# A helical minibinder against Sarumanvirus GTP pyrophosphokinase

The starting design is a 69-residue minibinder that lays two helices across a largely helical face of its target, the GTP pyrophosphokinase of Sarumanvirus.

Target sequence: MKIILDAIAFANEKHAGQVRRGSGDPYITHTLAVSYIVAAYKKSKKLPELLVAAILHDILEDTDTTFEELVARFGPLVASLVLELTNDEVQIKVLGKLAYQQNKVRGLSSYGLVLKLADRLHNVSDQPTLKMISDTEDLMATLVRQRKLSKTHKALVAAILKECQAQKDRICGVTHSVMTQHLTQR

Starting design: QESAAEAFKTFKRYLAVVAKNPRLLFQLMDALFYLRISEYSDDGGISSEERERLEKKIERILKEAKEQQ

Predicted starting complex, target first:
Amino acid sequence: MKIILDAIAFANEKHAGQVRRGSGDPYITHTLAVSYIVAAYKKSKKLPELLVAAILHDILEDTDTTFEELVARFGPLVASLVLELTNDEVQIKVLGKLAYQQNKVRGLSSYGLVLKLADRLHNVSDQPTLKMISDTEDLMATLVRQRKLSKTHKALVAAILKECQAQKDRICGVTHSVMTQHLTQR
Amino acid sequence: QESAAEAFKTFKRYLAVVAKNPRLLFQLMDALFYLRISEYSDDGGISSEERERLEKKIERILKEAKEQQ
């Protein structure tokens, strides 16, 4: 528990003044939501380390924290997982964001993929654009087609796709005509 | 018995109540993580009494957060 509380305190300090796009909530609420998704879906004796990595998953990208500081404070496993989840801006410019993310999810460690999927689930649940929803669906299709998935990975993919559909329905205002067409085909 | 999808839905509701109060947010997260980590402990988890105590603590945290809104 101490390492998790230390991570929360550290993330709260480093993300101070940062807010979620859309909701305007303090940014740490995103990292805590991602950590709770990991806690809800993953059963592991390494759960404390996975929760710390989830809490810190944007720390290298969005703060002045260094990889060496993460190793010193939280150990090499946590630091390596956070590094896996950190975007490479040069490669994004070369490939475009969707293609970059497709390449990344093919190569993530099993733990890294759990963290990435938990992050995606929160992002798609928190005021997504239609473009984010469409890109997320493409990313899930790539993942399912192109690598072997654990039971946890499959559960998170299913949750992500269900959320994508719910958000499309909300944004597009699923209409009487869609419901009428559905009922007619019964 | 709560599924993972139901746990996430419950957490989203809790977060909406406490998100702007860091002290209560940290207390909530401490209680939630203790419940989850204890369930996977080699020590056989927590007692029914300890679980109920933590659930009542979560209720008090949520009540305090609502009163400050």

From the binder's first helix, F8 and F11 rest on a hydrophobic surface that includes target A33, Y36, I37 and L121. From the second, F33 sits among target I4, Y36, L51 and their neighbours. In the binder's loops, K20 and D42 form salt bridges with target D25 and K45, respectively.

All structures and shifts in binding described here are computed, not measured. Each mutant is built on and compared with the best design so far, called the reference.

## The first helix and the loop after it

K20Q replaces the loop lysine that pairs with target D25. The mutant is about as likely to bind as the reference, by the model. Glutamine hydrogen-bonds to the same aspartate, so a neutral polar contact seems sufficient, though the change is not kept.

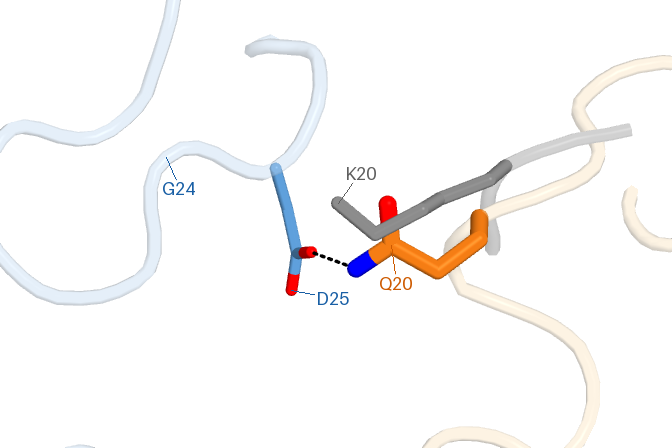
K20Q beside target G24 and D25, with the old side chain in gray, the new one in orange and target residues in blue. These views use one predicted model apiece and draw its polar contacts as dashes; only those that persist from model to model count as bonds in the text.

K20R exchanges that same partner of target D25 for arginine. Predicted binding is essentially unchanged, and lysine stays. The salt bridge survives, while binder F33 loses touch with target I8; arginine's broader charged group apparently adds little.

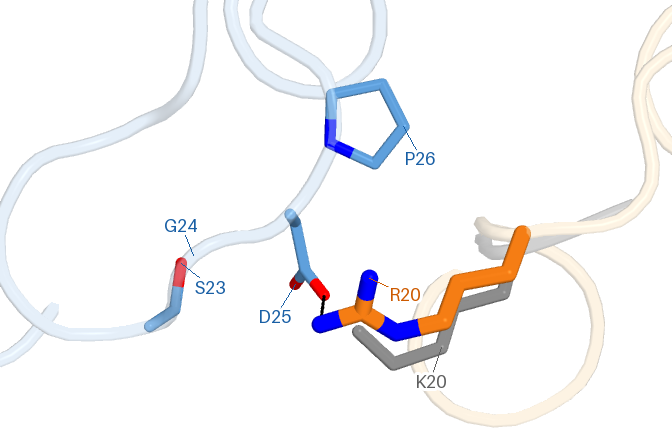
K20R with target S23, G24, D25 and P26.

F11D puts aspartate in place of a first-helix ring that lies against target L32, A33 and Y36. The result is a far poorer predicted binder, which the model cannot place reliably. A short, charged side chain would leave this hydrophobic patch uncovered and be costly to bury.

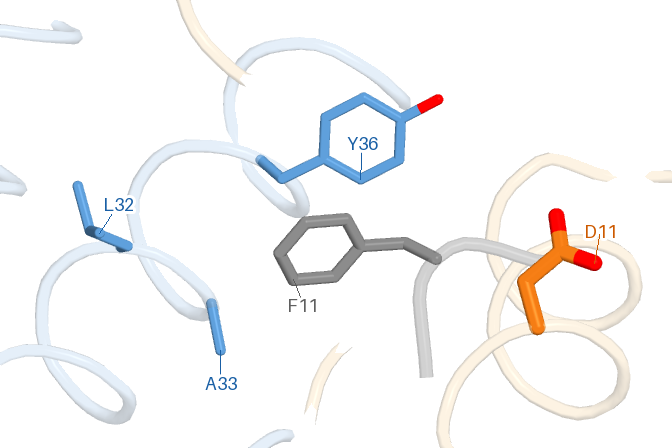
F11D, overlaid on the reference pose, with target L32, A33 and Y36.

One turn along, L15S shortens the leucine that rests on target T29. By the model, this mutant is less likely to bind. Its position on the target is uncertain, but small, polar serine plausibly cannot supply leucine's nonpolar packing.

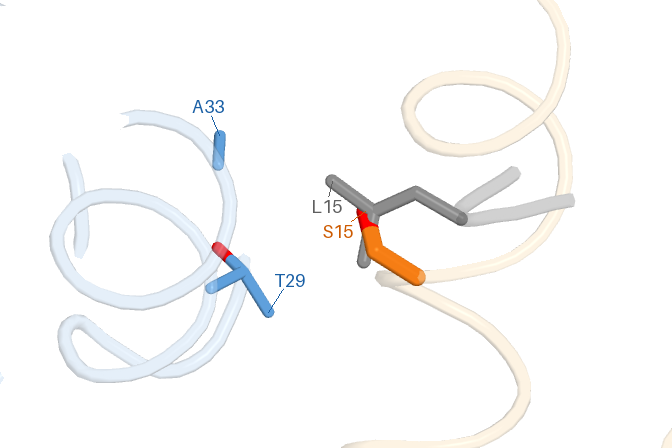
L15S with target T29 and A33.

K12Y alters a first-helix lysine that only grazes target S125 and E163. The mutant is much less likely to bind, by the model, and no dependable bound arrangement emerges. Lysine's slight contacts do not explain so large an effect; a rigid ring may simply be hard to accommodate.

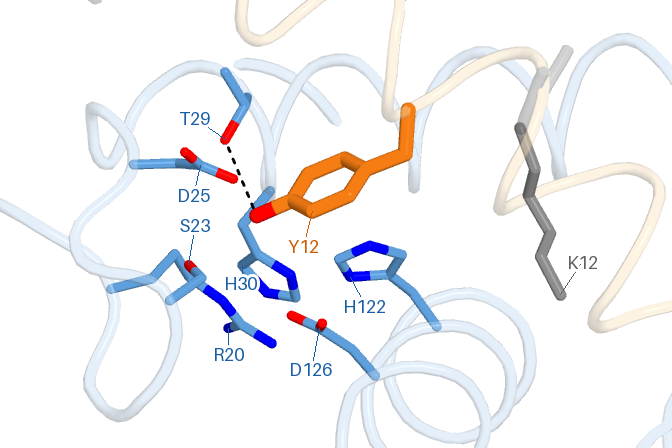
K12Y with target R20, S23, D25, T29, H30, H122 and D126.

## Along the target helix from T29 to Y41

The starting design is still the reference. R36M changes a second-helix arginine that lies against target A39 and A40 and hydrogen-bonds to the A40 backbone. This makes a poorer predicted binder. Methionine touches both alanines and target Y36, but the hydrogen bond is gone, and binder F33 loses contact with target I8 and Y36. Nonpolar packing alone seems an incomplete substitute.

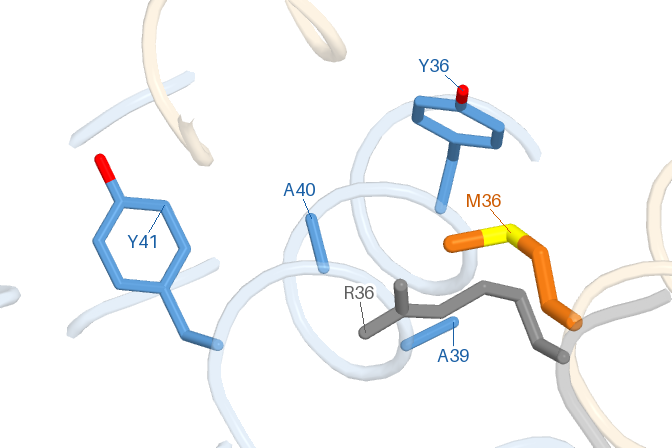
R36M with target Y36, A39, A40 and Y41.

R36P puts proline at the same site beside target A39 and A40. It too is less likely to bind, by the model, so arginine remains. Proline merely brushes target A39 and L47, and binder F33 again loses target I8. The missing hydrogen bond may account for both results, and proline may also strain the helix.

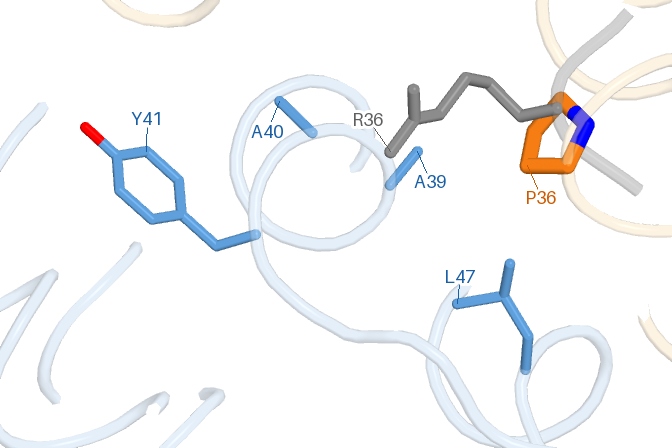
R36P with target A39, A40, Y41 and L47.

F8W enlarges the first-helix ring that contacts target I37, L121 and S125. The mutant is a far better predicted binder and becomes the reference. Tryptophan retains target I37 and L121, and the gains appear elsewhere: the backbone of binder A19 hydrogen-bonds to target T29, binder L25 meets that threonine, and binder M29 reaches target Y36. The larger ring may fill its site more fully and settle both helices against the target.

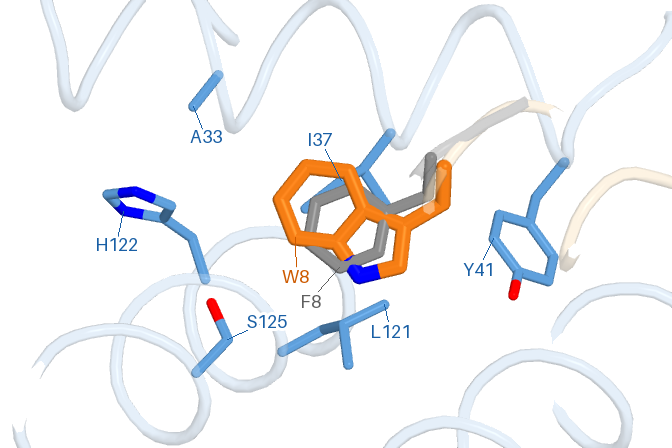
F8W with target A33, I37, Y41, L121, H122 and S125.

The next mutant combines F11I, at the ring now lying on target A33 and Y36, with Y40V, at a second-helix tyrosine touching target K43. The pair is far less likely to bind, by the model. Isoleucine keeps only Y36, while valine still meets K43. Binder W8 and L15 pick up target A33, but W8 leaves target L121, and the polar links to target T29 and D25 disappear. Loss of the F11 ring is a plausible cause, consistent with F11D, but the two changes cannot be separated.

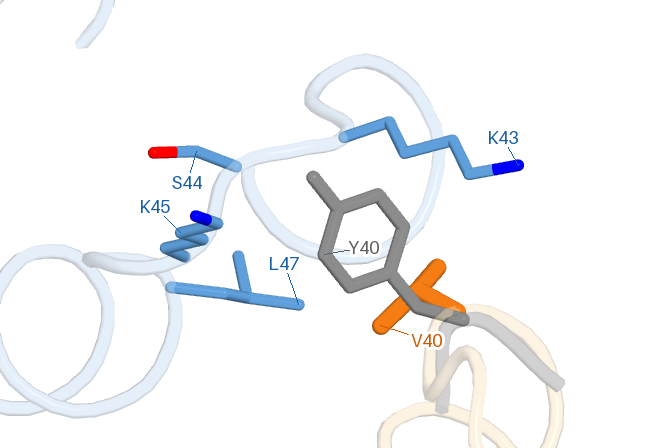
Y40V with target K43, S44, K45 and L47.

W8M swaps the tryptophan on target I37 and L121 for a flexible chain. A much poorer predicted binder results. Methionine holds only I37; the hydrogen bond to target T29 goes, and binder F33 trades target A39 for I8, although binder D42 regains its bridge to target K45. Taken with F8W, this suggests that the site rewards a broad, flat surface more than hydrophobicity alone.

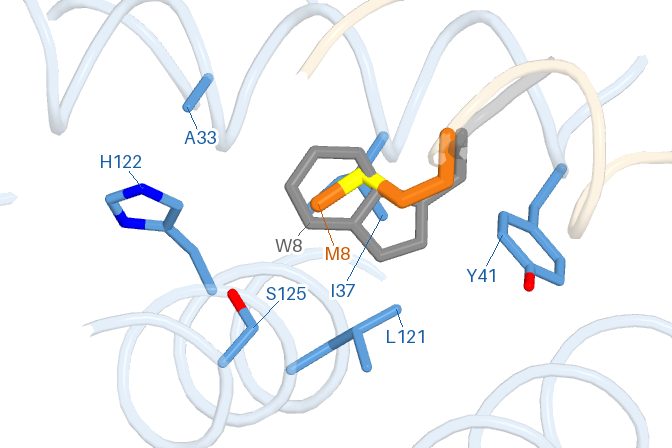
W8M with target A33, I37, Y41, L121, H122 and S125.

## The second helix and the rim of the interface

F33W and I37V are made together on the binder's second helix. The phenylalanine contacts target M1, I4, S35, Y36, A39 and L51, and the isoleucine shares L51. By the model, the mutant is far less likely to bind. Tryptophan lies against target I4, I8, L32, S35 and I55, with a hydrogen bond to S35, while valine scarcely reaches target L47 and binder D30 leaves target L5. Either change could be responsible, and the new hydrogen bond apparently cannot offset the rearranged packing.

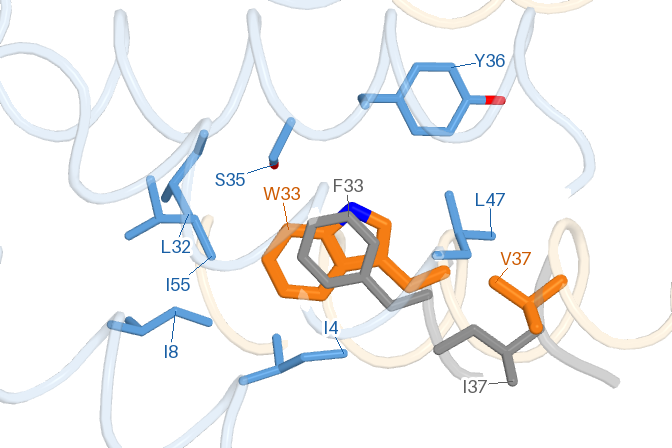
F33W and I37V with target I4, I8, L32, S35, Y36, L47 and I55.

D30L replaces the second-helix aspartate that rests against target L5. The mutant is a poorer predicted binder. Leucine keeps that contact and binder Y34 gains target M1, but the hydrogen bond to target T29 is lost, as is binder F33's contact with target Y36. A reasonable local match may thus disturb the fit elsewhere.

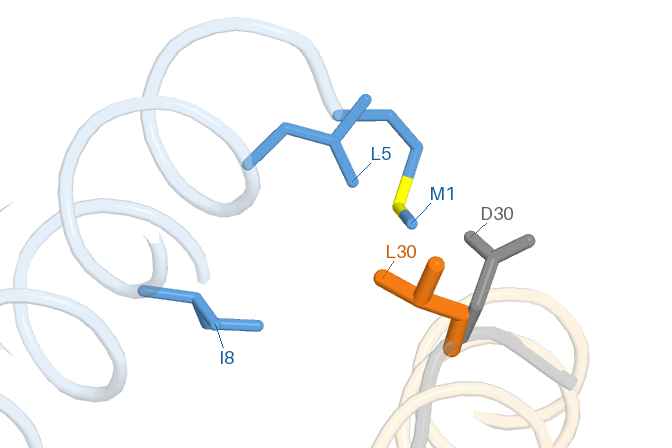
D30L with target M1, L5 and I8.

A19H enlarges the alanine at the end of the first helix, whose backbone hydrogen-bonds to target T29. The model finds the mutant about equally likely to bind, and alanine stays. Histidine leans on and hydrogen-bonds to target D25, while binder K20 loses its bridge there and binder I37 leaves target L51. One partner for the aspartate seems to replace another.

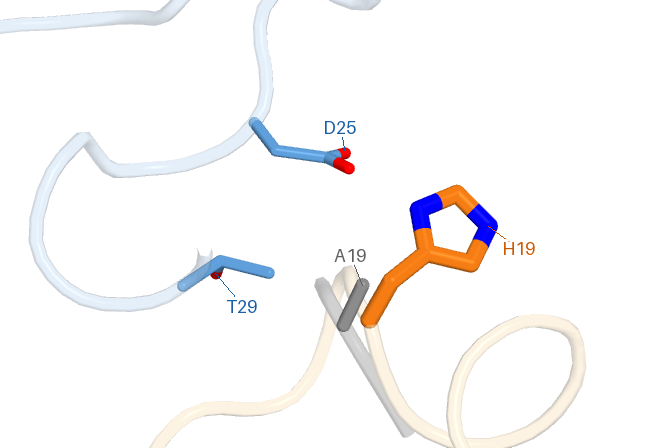
A19H with target D25 and T29.

A4P and Y40E change an early first-helix alanine touching target Y41 and the tyrosine beside target K43. Together they give a better predicted binder, and both join W8 in the reference. Proline covers target A40 and Y41. Glutamate stays against K43 and hydrogen-bonds to the backbone of target S44, while binder I37 gains target I4, L47 and P48. Proline is often tolerated near the start of a helix, and an acid should suit this lysine-rich target loop, but neither change can be credited alone.

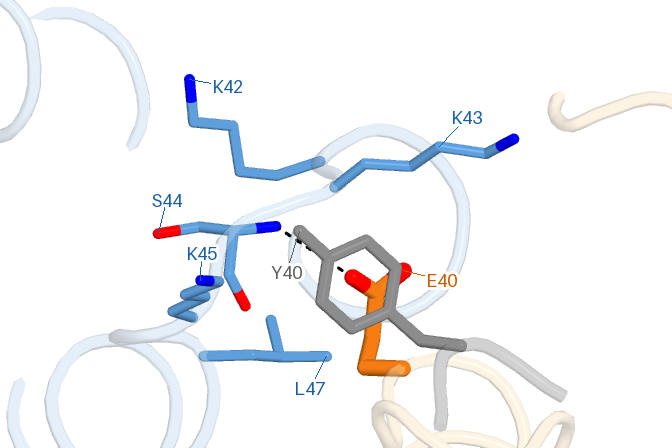
Y40E with target K42, K43, S44, K45 and L47.

## The target's N-terminal helix and the flanking surfaces

F26V trims a second-helix ring that spans target I8, N12, I28 and L32. As a predicted binder, the mutant is on a par with the reference, which keeps phenylalanine. Valine touches only I8, and binder L15 leaves target T29. New contacts may compensate: binder K20 hydrogen-bonds to the backbone of target S23, and binder P22 meets target P26.

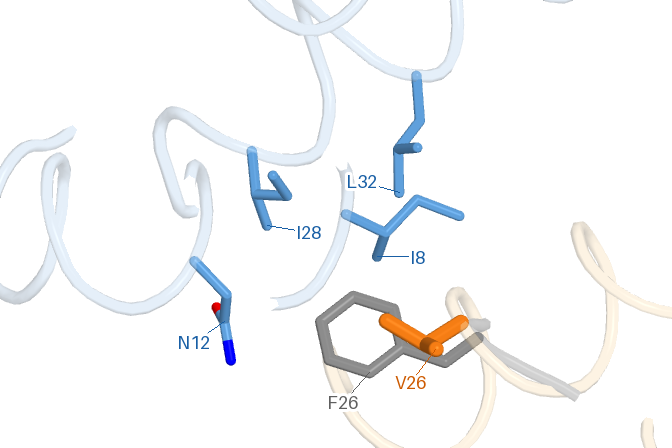
F26V with target I8, N12, I28 and L32.

I37R introduces a charge where the binder's isoleucine sits among target M1, I4, L47 and P48. Binding becomes less likely, by the model. Arginine retains only M1, and binder E40 loses its hydrogen bond to target S44, although binder W8 and K20 gain contacts with target S125 and S23. This nonpolar cluster probably needs a hydrophobic partner.

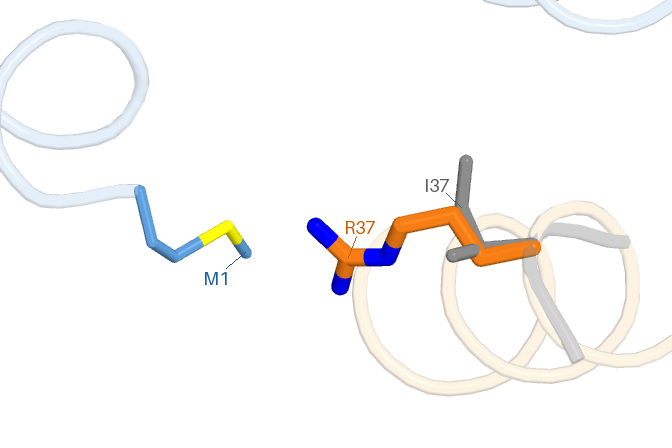
I37R beside target M1, with the reference binder overlaid on the mutant's pose.

A5F adds a ring at a first-helix alanine that just skims target Y41. The mutant is neither clearly more nor less likely to bind, by the model, and is set aside. Phenylalanine reaches target A159 and K162, and its backbone hydrogen-bonds to Y41, but binder L15 loses target T29. The gains and the loss may cancel.

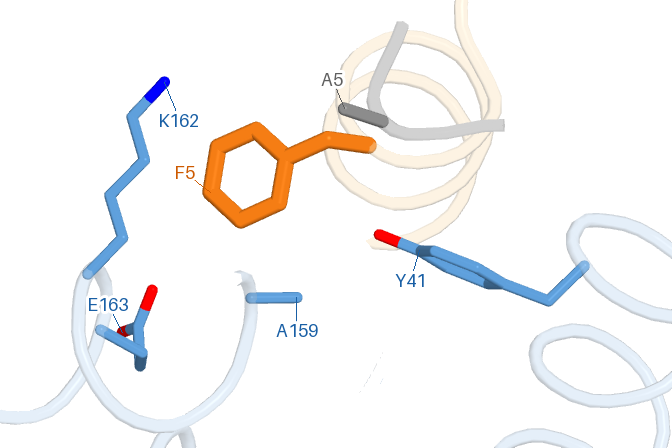
A5F with target Y41, A159, K162 and E163.

P22F replaces a proline at the start of the second helix that has no lasting contact with the target. This mutant is more likely to bind, by the model, and becomes the reference. The new ring covers target I8, N12 and I28, taking the latter two from binder F26, which gains target L5. Binder K12 loses a salt bridge with target E163, a cost that the wider aromatic coverage appears to outweigh.

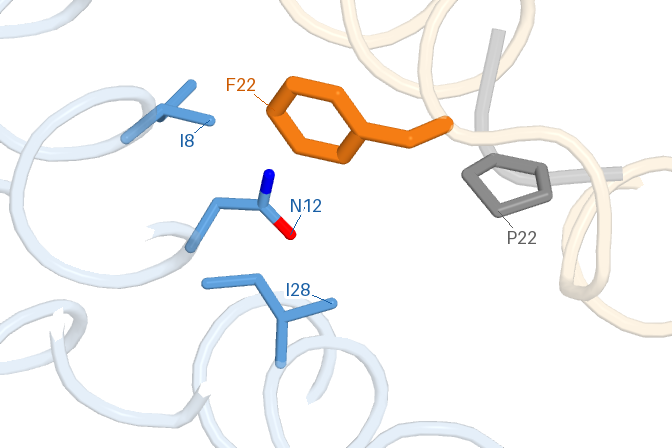
P22F with target I8, N12 and I28.

## The interface as a whole

The best design carries A4P, F8W, P22F and Y40E. It is a far better predicted binder than the starting design, and its interface is modelled with confidence.

Final design: QESPAEAWKTFKRYLAVVAKNFRLLFQLMDALFYLRISEESDDGGISSEERERLEKKIERILKEAKEQQ

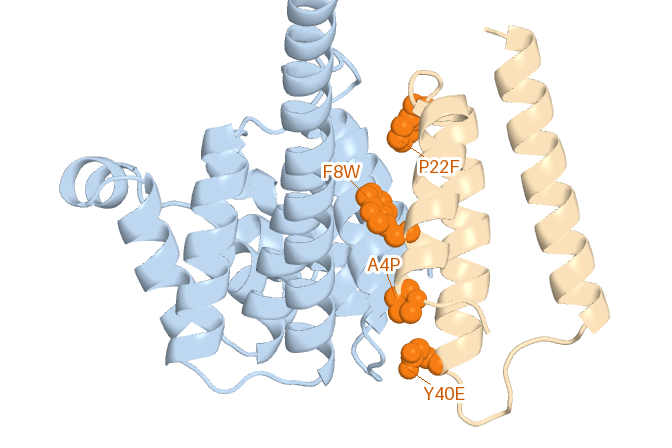
The final complex, with the target in pale blue, the binder in pale orange and side chains that differ from the start as orange spheres.

The predictions favor an aromatic, hydrophobic core with polar edges. The clearest preference is for tryptophan at binder position 8, which ends up against target A33, I37 and H122. Phenylalanine at position 22 extends the core over target I8, N12 and I28. Binder F11, L15, F33 and I37 are best retained, although the evidence for F33 comes only from a paired change.

At the edges, the model favors binder R36, which can hydrogen-bond to the target backbone, and the combination of P4 and E40. Binder position 20 accepts lysine, arginine or glutamine opposite target D25, and positions 5, 19 and 26 tolerate the changes tried. The predictions argue against aspartate at binder position 11, arginine at 37, serine at 15, methionine at 8, tyrosine at 12 and leucine at 30. On this target, a new contact appears worthwhile only if it outweighs what it displaces elsewhere in the interface.